# Fitting a helical minibinder to a copper-binding bundle

A helical surface rich in alanine and leucine offers few polar groups to steer a partner, so recognition depends largely on matching nonpolar shapes. This site on a four-helix bundle copper-binding protein from Niabella posed that problem, with some charged and polar side chains to accommodate as well.

Target sequence: METFGNRMAELLNRCAAVCDHCAAACLKEKEVELLAACIEADMACAAVCRTTALLLELGIGEQNALLLCAEVCKHCADECNKHEHDHCRACTEICNECAVECGQSAVA

Starting binder, 86 residues: SPGEFFELVLAALEDALEALKRLREELKNSGNKHVREKVSRLVEIFEKAIKKVKEIEAKGPTEKTVAEAIKVLAELERKAQKELAK

Predicted complex (target, then binder):
């Protein structure tokens, strides 16, 4: 049984996991120095997504958290989209989904 | 922008703190002592995080201070999850 907030929290936690995986994979690439901005965006996105998911599950602070999450996820998607590694493409896809969902939820 | 980041983070955390304080008051004379104590500890966790974010913001809203605040958010989430798991 899930409420709207529970489904969004599950998406955000999945996004955080993909961002963590992407950051870890980036650190193993030969051109890791060129991936620094992507790694930082991944880490920020994961932290914000997990914090937003927490607030949604508690039912508190939702609108401002969702607005923040949408902006951070969009930035992460834009940074990861600059790279063609499989992990960067996967991160781009889910971060774009999260940015759209968070933005729509914040203004609904 | 770094300025917008801090504005949104503090708005979200302060909204959450206000809601937790209201819940703490609602539980003051009721129910499970463990729940009351858990809520009080969550209030403390959020208060400390807000203080840290404000101290970081005072250094100026920059990409560096945003990265510092991101670490505070990660710590807040870990501490809150640990408390909720008790």
């Amino acid at each position: 049984m899930e409420t709207f907030g529970n489904r969004m929290a599950e998406l955000l936690n999945r996004c955080a996991a993909v961002c963590d995986h992407c950051a870890a994979a980036c650190l193993k690439e030969k051109e890791v120095e060129l991936l620094a901005a992507c790694i930082e965006a991944d880490m920020a996105c994961a932290a914000v997504c997990r914090t937003t998911a927490l607030l949604l599950e508690l039912g508190i602070g939702e609108q401002n958290a969702l607005l923040l999450c949408a902006e951070v996820c969009k930035h992460c998607a834009d940074e990861c989209n600059k790279h063609e590694h499989d992990h960067c493409r996967a991160c781009t896809e889910i971060c774009n989904e999260c940015a759209v969902e968070c933005g729509q939820s914040a203004v609904a | 922008s770094p300025g917008e980041f801090f504005e949104l983070v503090l708005a979200a955390l302060e909204d959450a703190l206000e809601a937790l304080k209201r819940l703490r008051e609602e539980l003051k004379n009721s129910g499970n002592k463990h729940v009351r104590e858990k809520v009080s500890r969550l209030v403390e966790i959020f208060e400390k995080a807000i203080k840290k974010v404000k101290e970081i913001e005072a250094k100026g809203p920059t990409e560096k201070t945003v990265a510092e605040a991101i670490k505070v958010l990660a710590e807040l989430e870990r501490k809150a999850q640990k408390e909720l798991a008790k």

All structures and changes in binding were a model's predictions, and none was measured.

The binder's first helix lay along the target from loop residue I60 to E71, its second touched target L55, and its third ran from target A44 to L58. Each variant was made from, and compared with, the reference, meaning the best binder so far.

## 1. F5L/I70K

F5L/I70K was predicted to weaken binding greatly. In the reference, F5 on the first helix rested against target L68, and I70 on the third against target A44. The variant could not be placed reliably. Either losing the aromatic ring or bringing a charge to a nonpolar contact could have been responsible.

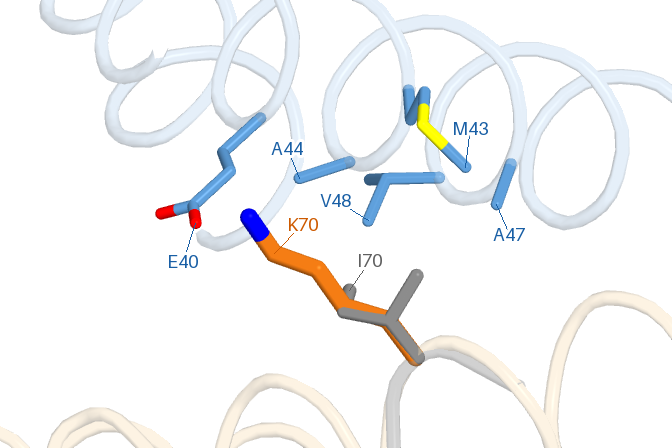
I70K is overlaid on the reference pose near target E40, A44 and V48, with the old side chain gray, the new one orange and target residues blue. These views use one predicted model apiece and draw its polar contacts as dashes; the description keeps to bonds found in a majority of the models.

## 2. F46Y/L73R

F46Y/L73R ranked far lower. F46, on the binder's second helix, had touched target L55, while L73, on the third, made a backbone hydrogen bond to target T51. Both mutations added polarity to hydrophobic side chains, but with no dependable complex their effects could not be separated.

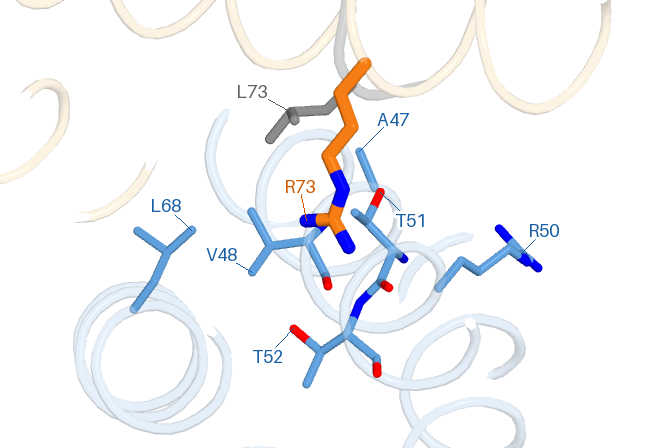
L73R is overlaid on the reference pose near target V48, R50 and T51.

## 3. L8I

By the model, L8I made the design much less likely to bind. The first-helix leucine had nestled against target L67 and L68, and its isomer gave no convincing arrangement. Isoleucine branches closer to the backbone, which suggested that shape mattered here beyond hydrophobicity.

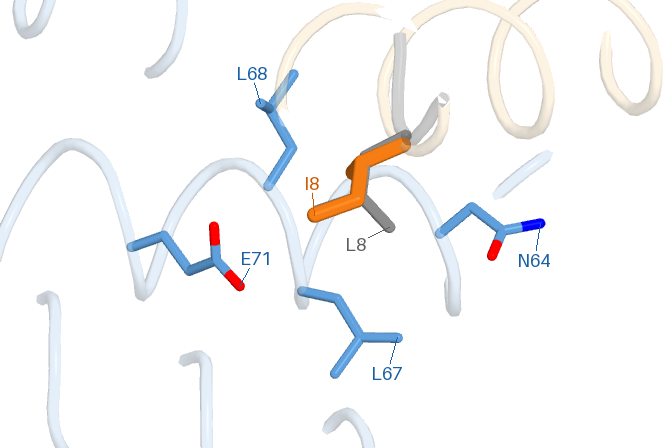
L8I is overlaid on the reference pose beside target L67 and L68.

## 4. E4R/F46Y

E4R/F46Y was expected to hurt badly. Binder E4, early in the first helix, had sat near the like charge of target E71, so arginine might have offered attraction. It came, however, with a new hydroxyl at the contact with target L55, and the binder's placement was too uncertain to reveal any salt bridge.

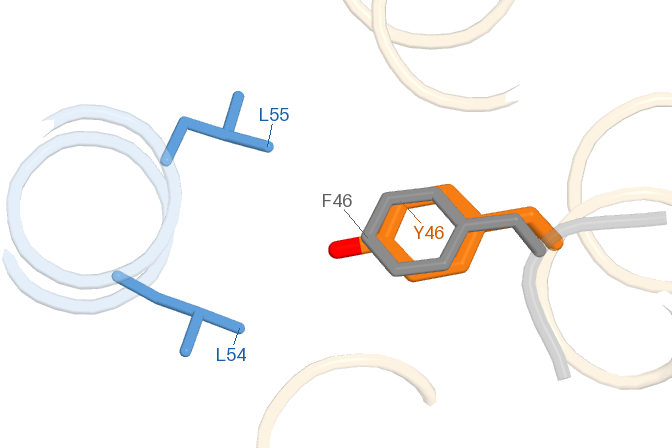
F46Y is shown with target L54 and L55.

## 5. E4D/L8P

Predicted binding fell sharply with E4D/L8P, and no trustworthy pose remained. Aspartate kept the negative charge that had faced target E71. Proline replaced the leucine lying against target L67 and L68 and, lacking an amide hydrogen, may also have distorted the first helix.

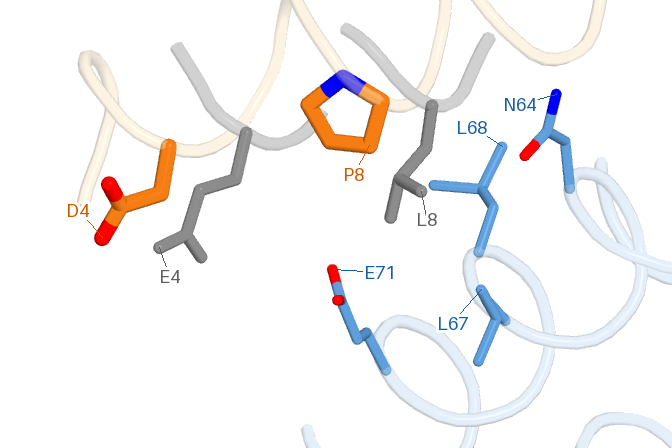
L8P and E4D appear with target N64, L67, L68 and E71.

## 6. E4D/D15T

E4D/D15T ranked lower. On the first helix, D15 had hydrogen-bonded to target N64, whereas T15 simply leaned against target N64 and A65. Binder D4 kept no steady contact. The lost hydrogen bond may have mattered, although the whole binder also sat differently.

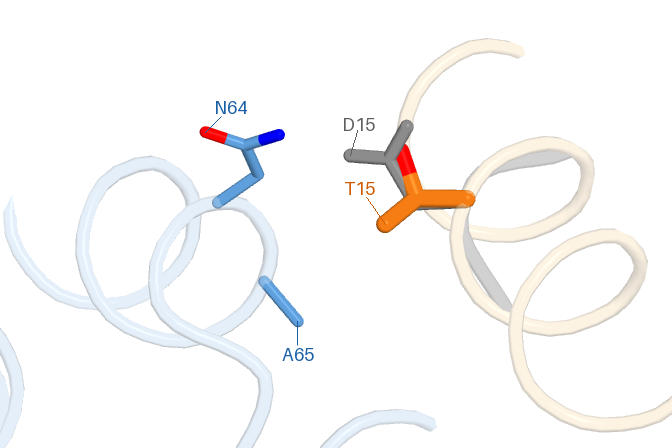
D15T is shown near target N64 and A65, with the old binder overlaid on the new pose.

## 7. F46Y

On its own, F46Y was predicted to weaken binding severely. The contact with target L55 gave way to an uncertain placement, perhaps because the added hydroxyl was costly to bury. This mutation alone could therefore have accounted for variants 2 and 4, leaving the effects of L73R and E4R unknown.

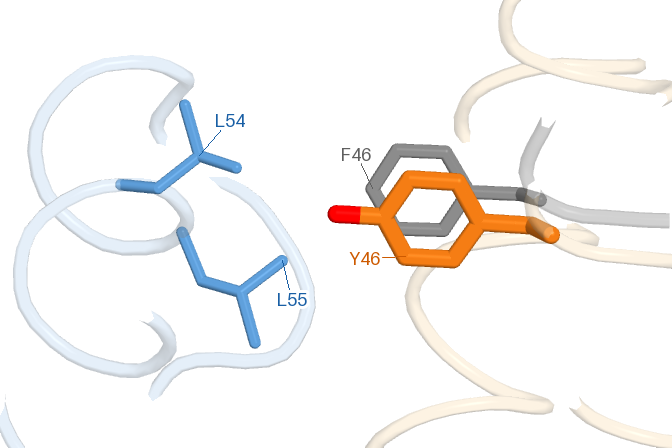
F46Y appears beside target L54 and L55.

## 8. V9F/L73Y

The model judged V9F/L73Y far less likely to bind. V9, on the first helix, had touched target L68, and binder L73 had made the backbone hydrogen bond to target T51. Two new aromatic rings may have crowded the interface, though no reliable structure showed this.

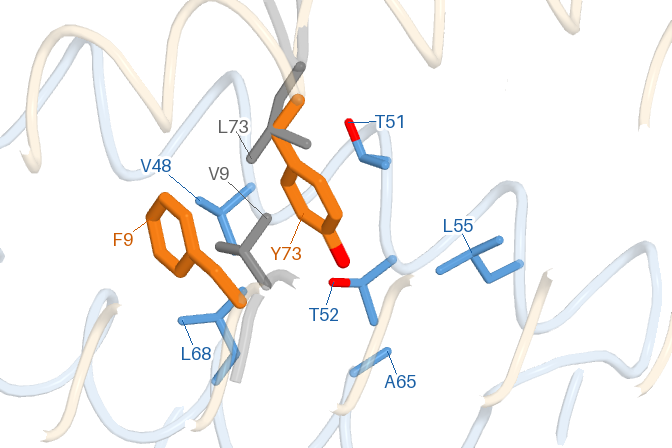
L73Y and V9F are shown with target T51, L55, A65 and L68.

## 9. A16R

A16R ranked far below the reference. The methyl group of A16, on the first helix, had met I60 in the target's loop. A long, charged arginine probably suited that close nonpolar contact poorly, and the binder found no clear position.

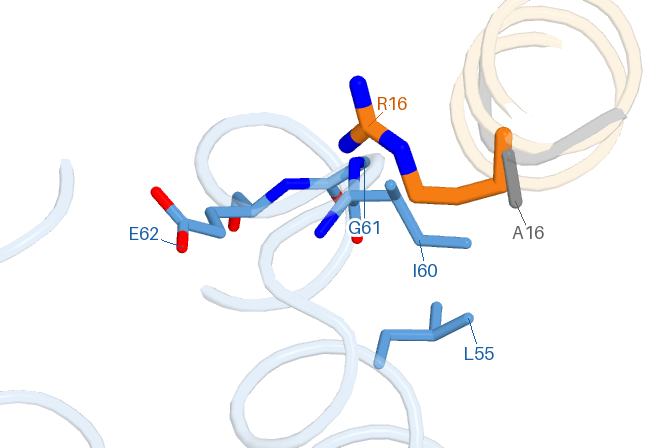
A16R is overlaid on the reference pose near target L55, I60 and E62.

## 10. A16L

A16L was also expected to hurt greatly. Leucine preserved the nonpolar character of the residue facing target I60, yet gave no credible complex. Size therefore seemed a better explanation than charge alone for both results at this position.

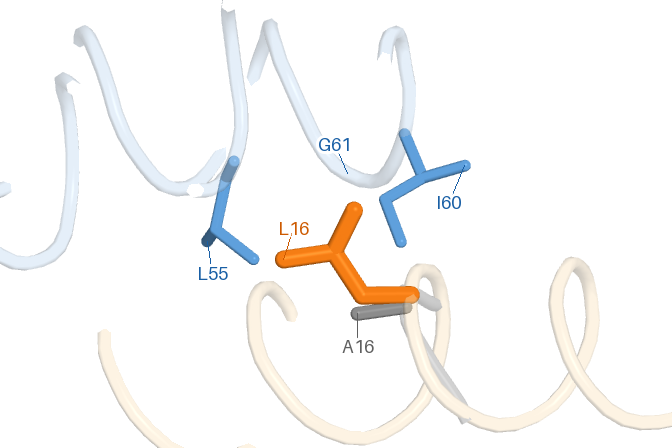
A16L is overlaid on the reference pose near target L55, I60 and G61.

## 11. I70L/E77A

With I70L/E77A, predicted binding was much weaker. On the third helix, I70 had touched target A44 and E77 had lain against target R50. One mutation reshaped a side chain and the other removed reach and charge, but the uncertain pose could not show which mattered.

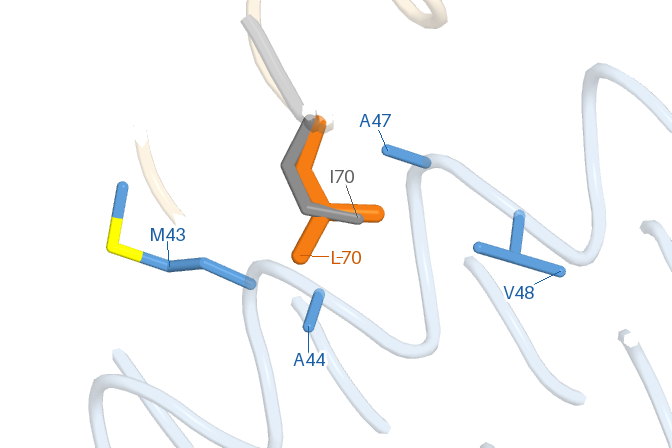
I70L is shown with target M43, A44, A47 and V48.

## 12. E77H

E77H ranked much lower. Histidine still lay against target R50, but the backbone hydrogen bond between binder L73 and target T51 disappeared. The ring may have fitted less readily than flexible glutamate, disturbing a contact one helical turn away.

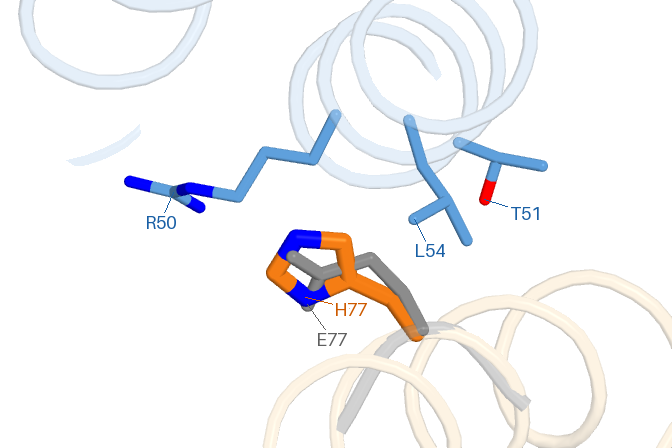
E77H appears with target R50, T51 and L54.

## 13. L8M/D15Y

L8M/D15Y was less likely to bind, by the model. The binder took a different pose, with M8 against target L54 instead of L67 and L68. Y15 had no stable contact to replace the hydrogen bond to target N64. The original pair may have helped hold the first helix in register.

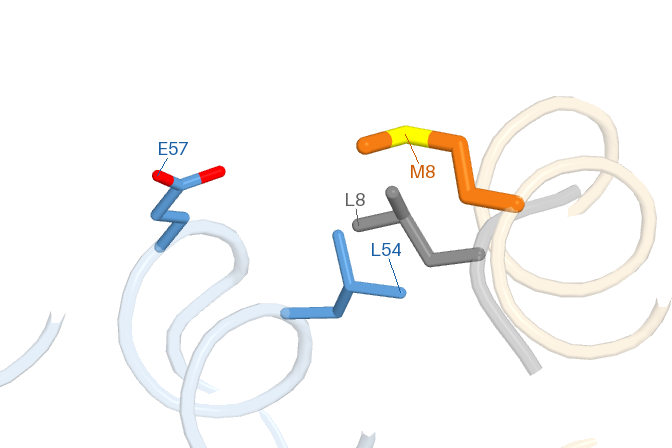
L8M is shown near target L54 and E57, with the old binder overlaid on the new pose.

## 14. V9A/Q81R

V9A/Q81R was predicted to strengthen binding greatly and became the reference. On the third helix, Q81 had only grazed target L54 and E57, whereas R81 lay against the leucine and formed a salt bridge with the glutamate. Arginine suited this pair, having a hydrocarbon stem and a positive tip. Binder E77 also gained contacts with target T51 and L54, while A9 retained little of valine's contact with target L68. The salt bridge was a plausible contributor, but neither mutation was tested alone.

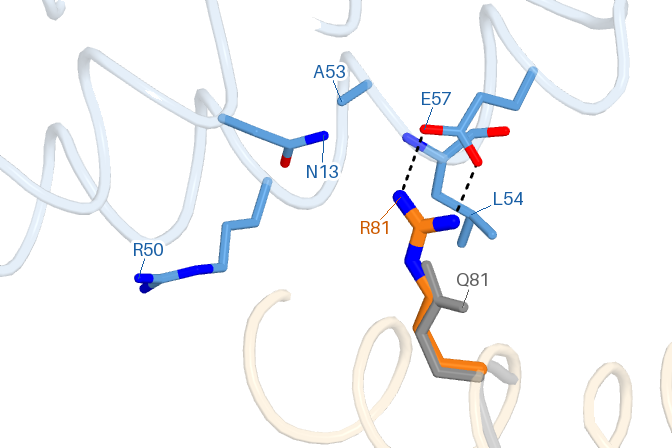
Q81R is shown with target R50, A53, L54 and E57.

## 15. E77P/R81N

E77P/R81N ranked far below the new reference and could not be positioned with confidence. Binder E77 had touched target R50, T51 and L54, and proline there may have disrupted the third helix. Asparagine lacked the length and charge with which R81 had engaged target E57.

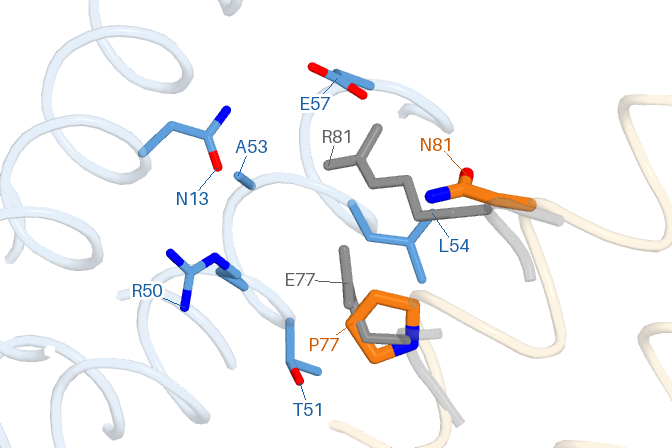
E77P and R81N appear with target R50, T51, L54 and E57.

## 16. A16V

A large loss of binding was predicted for A16V. Valine kept the contact with target I60 and added one with L55, but binder L20 lost its own contact with I60. Even this modest enlargement seemed to displace a neighbor, in keeping with the arginine and leucine results.

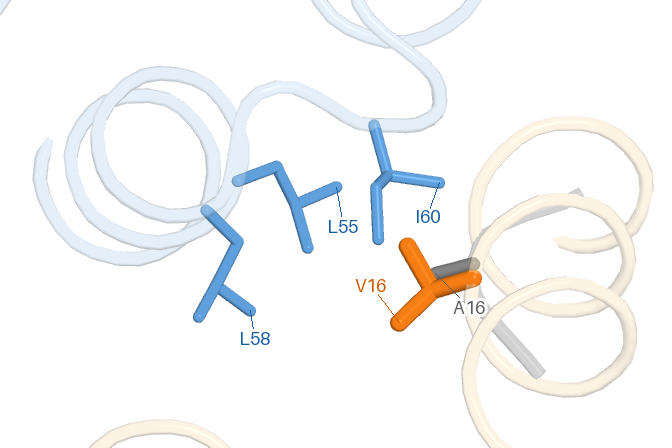
A16V is shown with target L55, L58 and I60.

## 17. I70S

I70S was expected to help, and it joined V9A/Q81R in the reference. Serine still touched target A44, and binder F5 gained a contact with target V72. A smaller side chain may have let the helices settle closer, which the lysine and leucine in earlier paired mutations would not have offered.

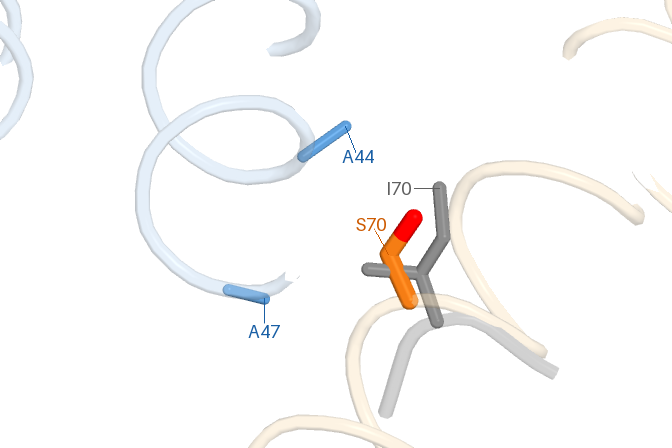
I70S appears beside target A44 and A47.

## 18. E4H

E4H left predicted binding about the same and was not kept. Like glutamate, histidine lay against target E71, but it exchanged the like-charge pairing for a hydrogen bond. The contacts did not explain why this apparently better chemistry brought no gain.

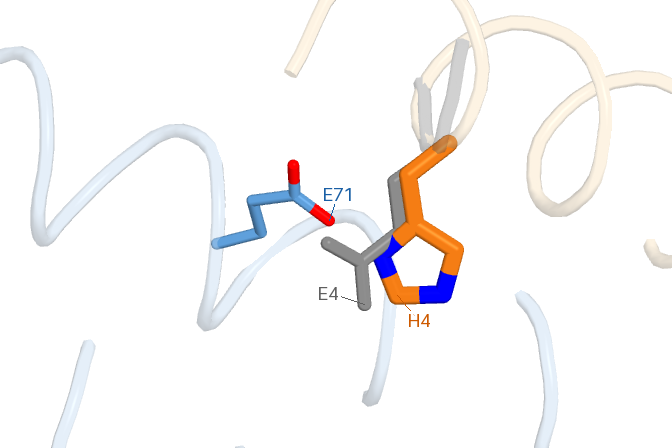
E4H is shown with target E71.

## 19. L20K/A80R

L20K/A80R made binding much less likely, by the model. L20 on the first helix had met target I60, and A80 on the third had met target L54. Long, charged side chains probably suited these nonpolar contacts poorly, but no reliable pose emerged and neither mutation was isolated.

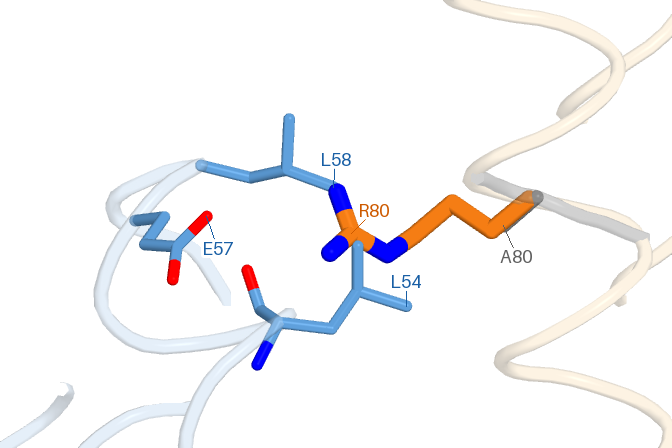
A80R is overlaid on the reference pose near target L54, E57 and L58.

## What the target wanted from a binder

The best design was variant 17, which carried V9A/I70S/Q81R and ranked far above the start, with a confidently predicted interface.

Final sequence: SPGEFFELALAALEDALEALKRLREELKNSGNKHVREKVSRLVEIFEKAIKKVKEIEAKGPTEKTVAEASKVLAELERKARKELAK

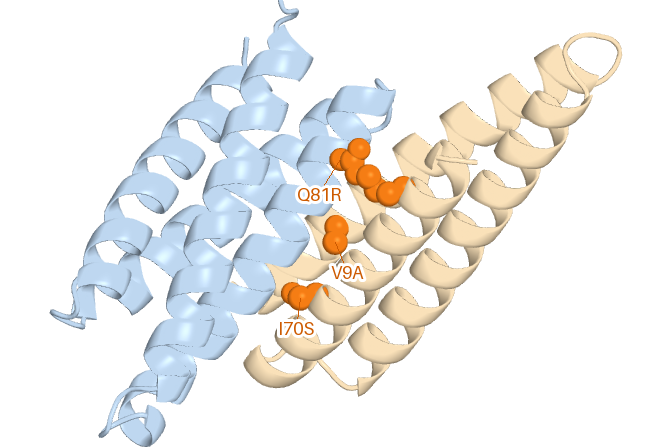
The final complex is shown with the target pale blue, the binder pale orange and the side chains changed by V9A/I70S/Q81R as orange spheres.

The predictions favored a closely fitted nonpolar face. Binder F5 and L8 covered the target's L67, L68 and V72 patch, binder A16, A19 and L20 gathered around target I60, and binder F46 met target L55. Single mutations supported keeping leucine at 8, alanine at 16 and phenylalanine at 46.

On the third helix, the favored design had a small serine at 70, a backbone hydrogen bond from L73 to target T51, glutamate at 77, and nonpolar A80 and L84 against target L54 and L58. Arginine at 81, introduced together with alanine at 9, paired with target E57, while binder D15 kept its hydrogen bond to target N64.

The predictions argued against extra bulk at binder position 16, isoleucine at 8, a hydroxyl at 46 and histidine at 77. Paired mutations also cautioned, less directly, against prolines within helices and new charges facing nonpolar patches.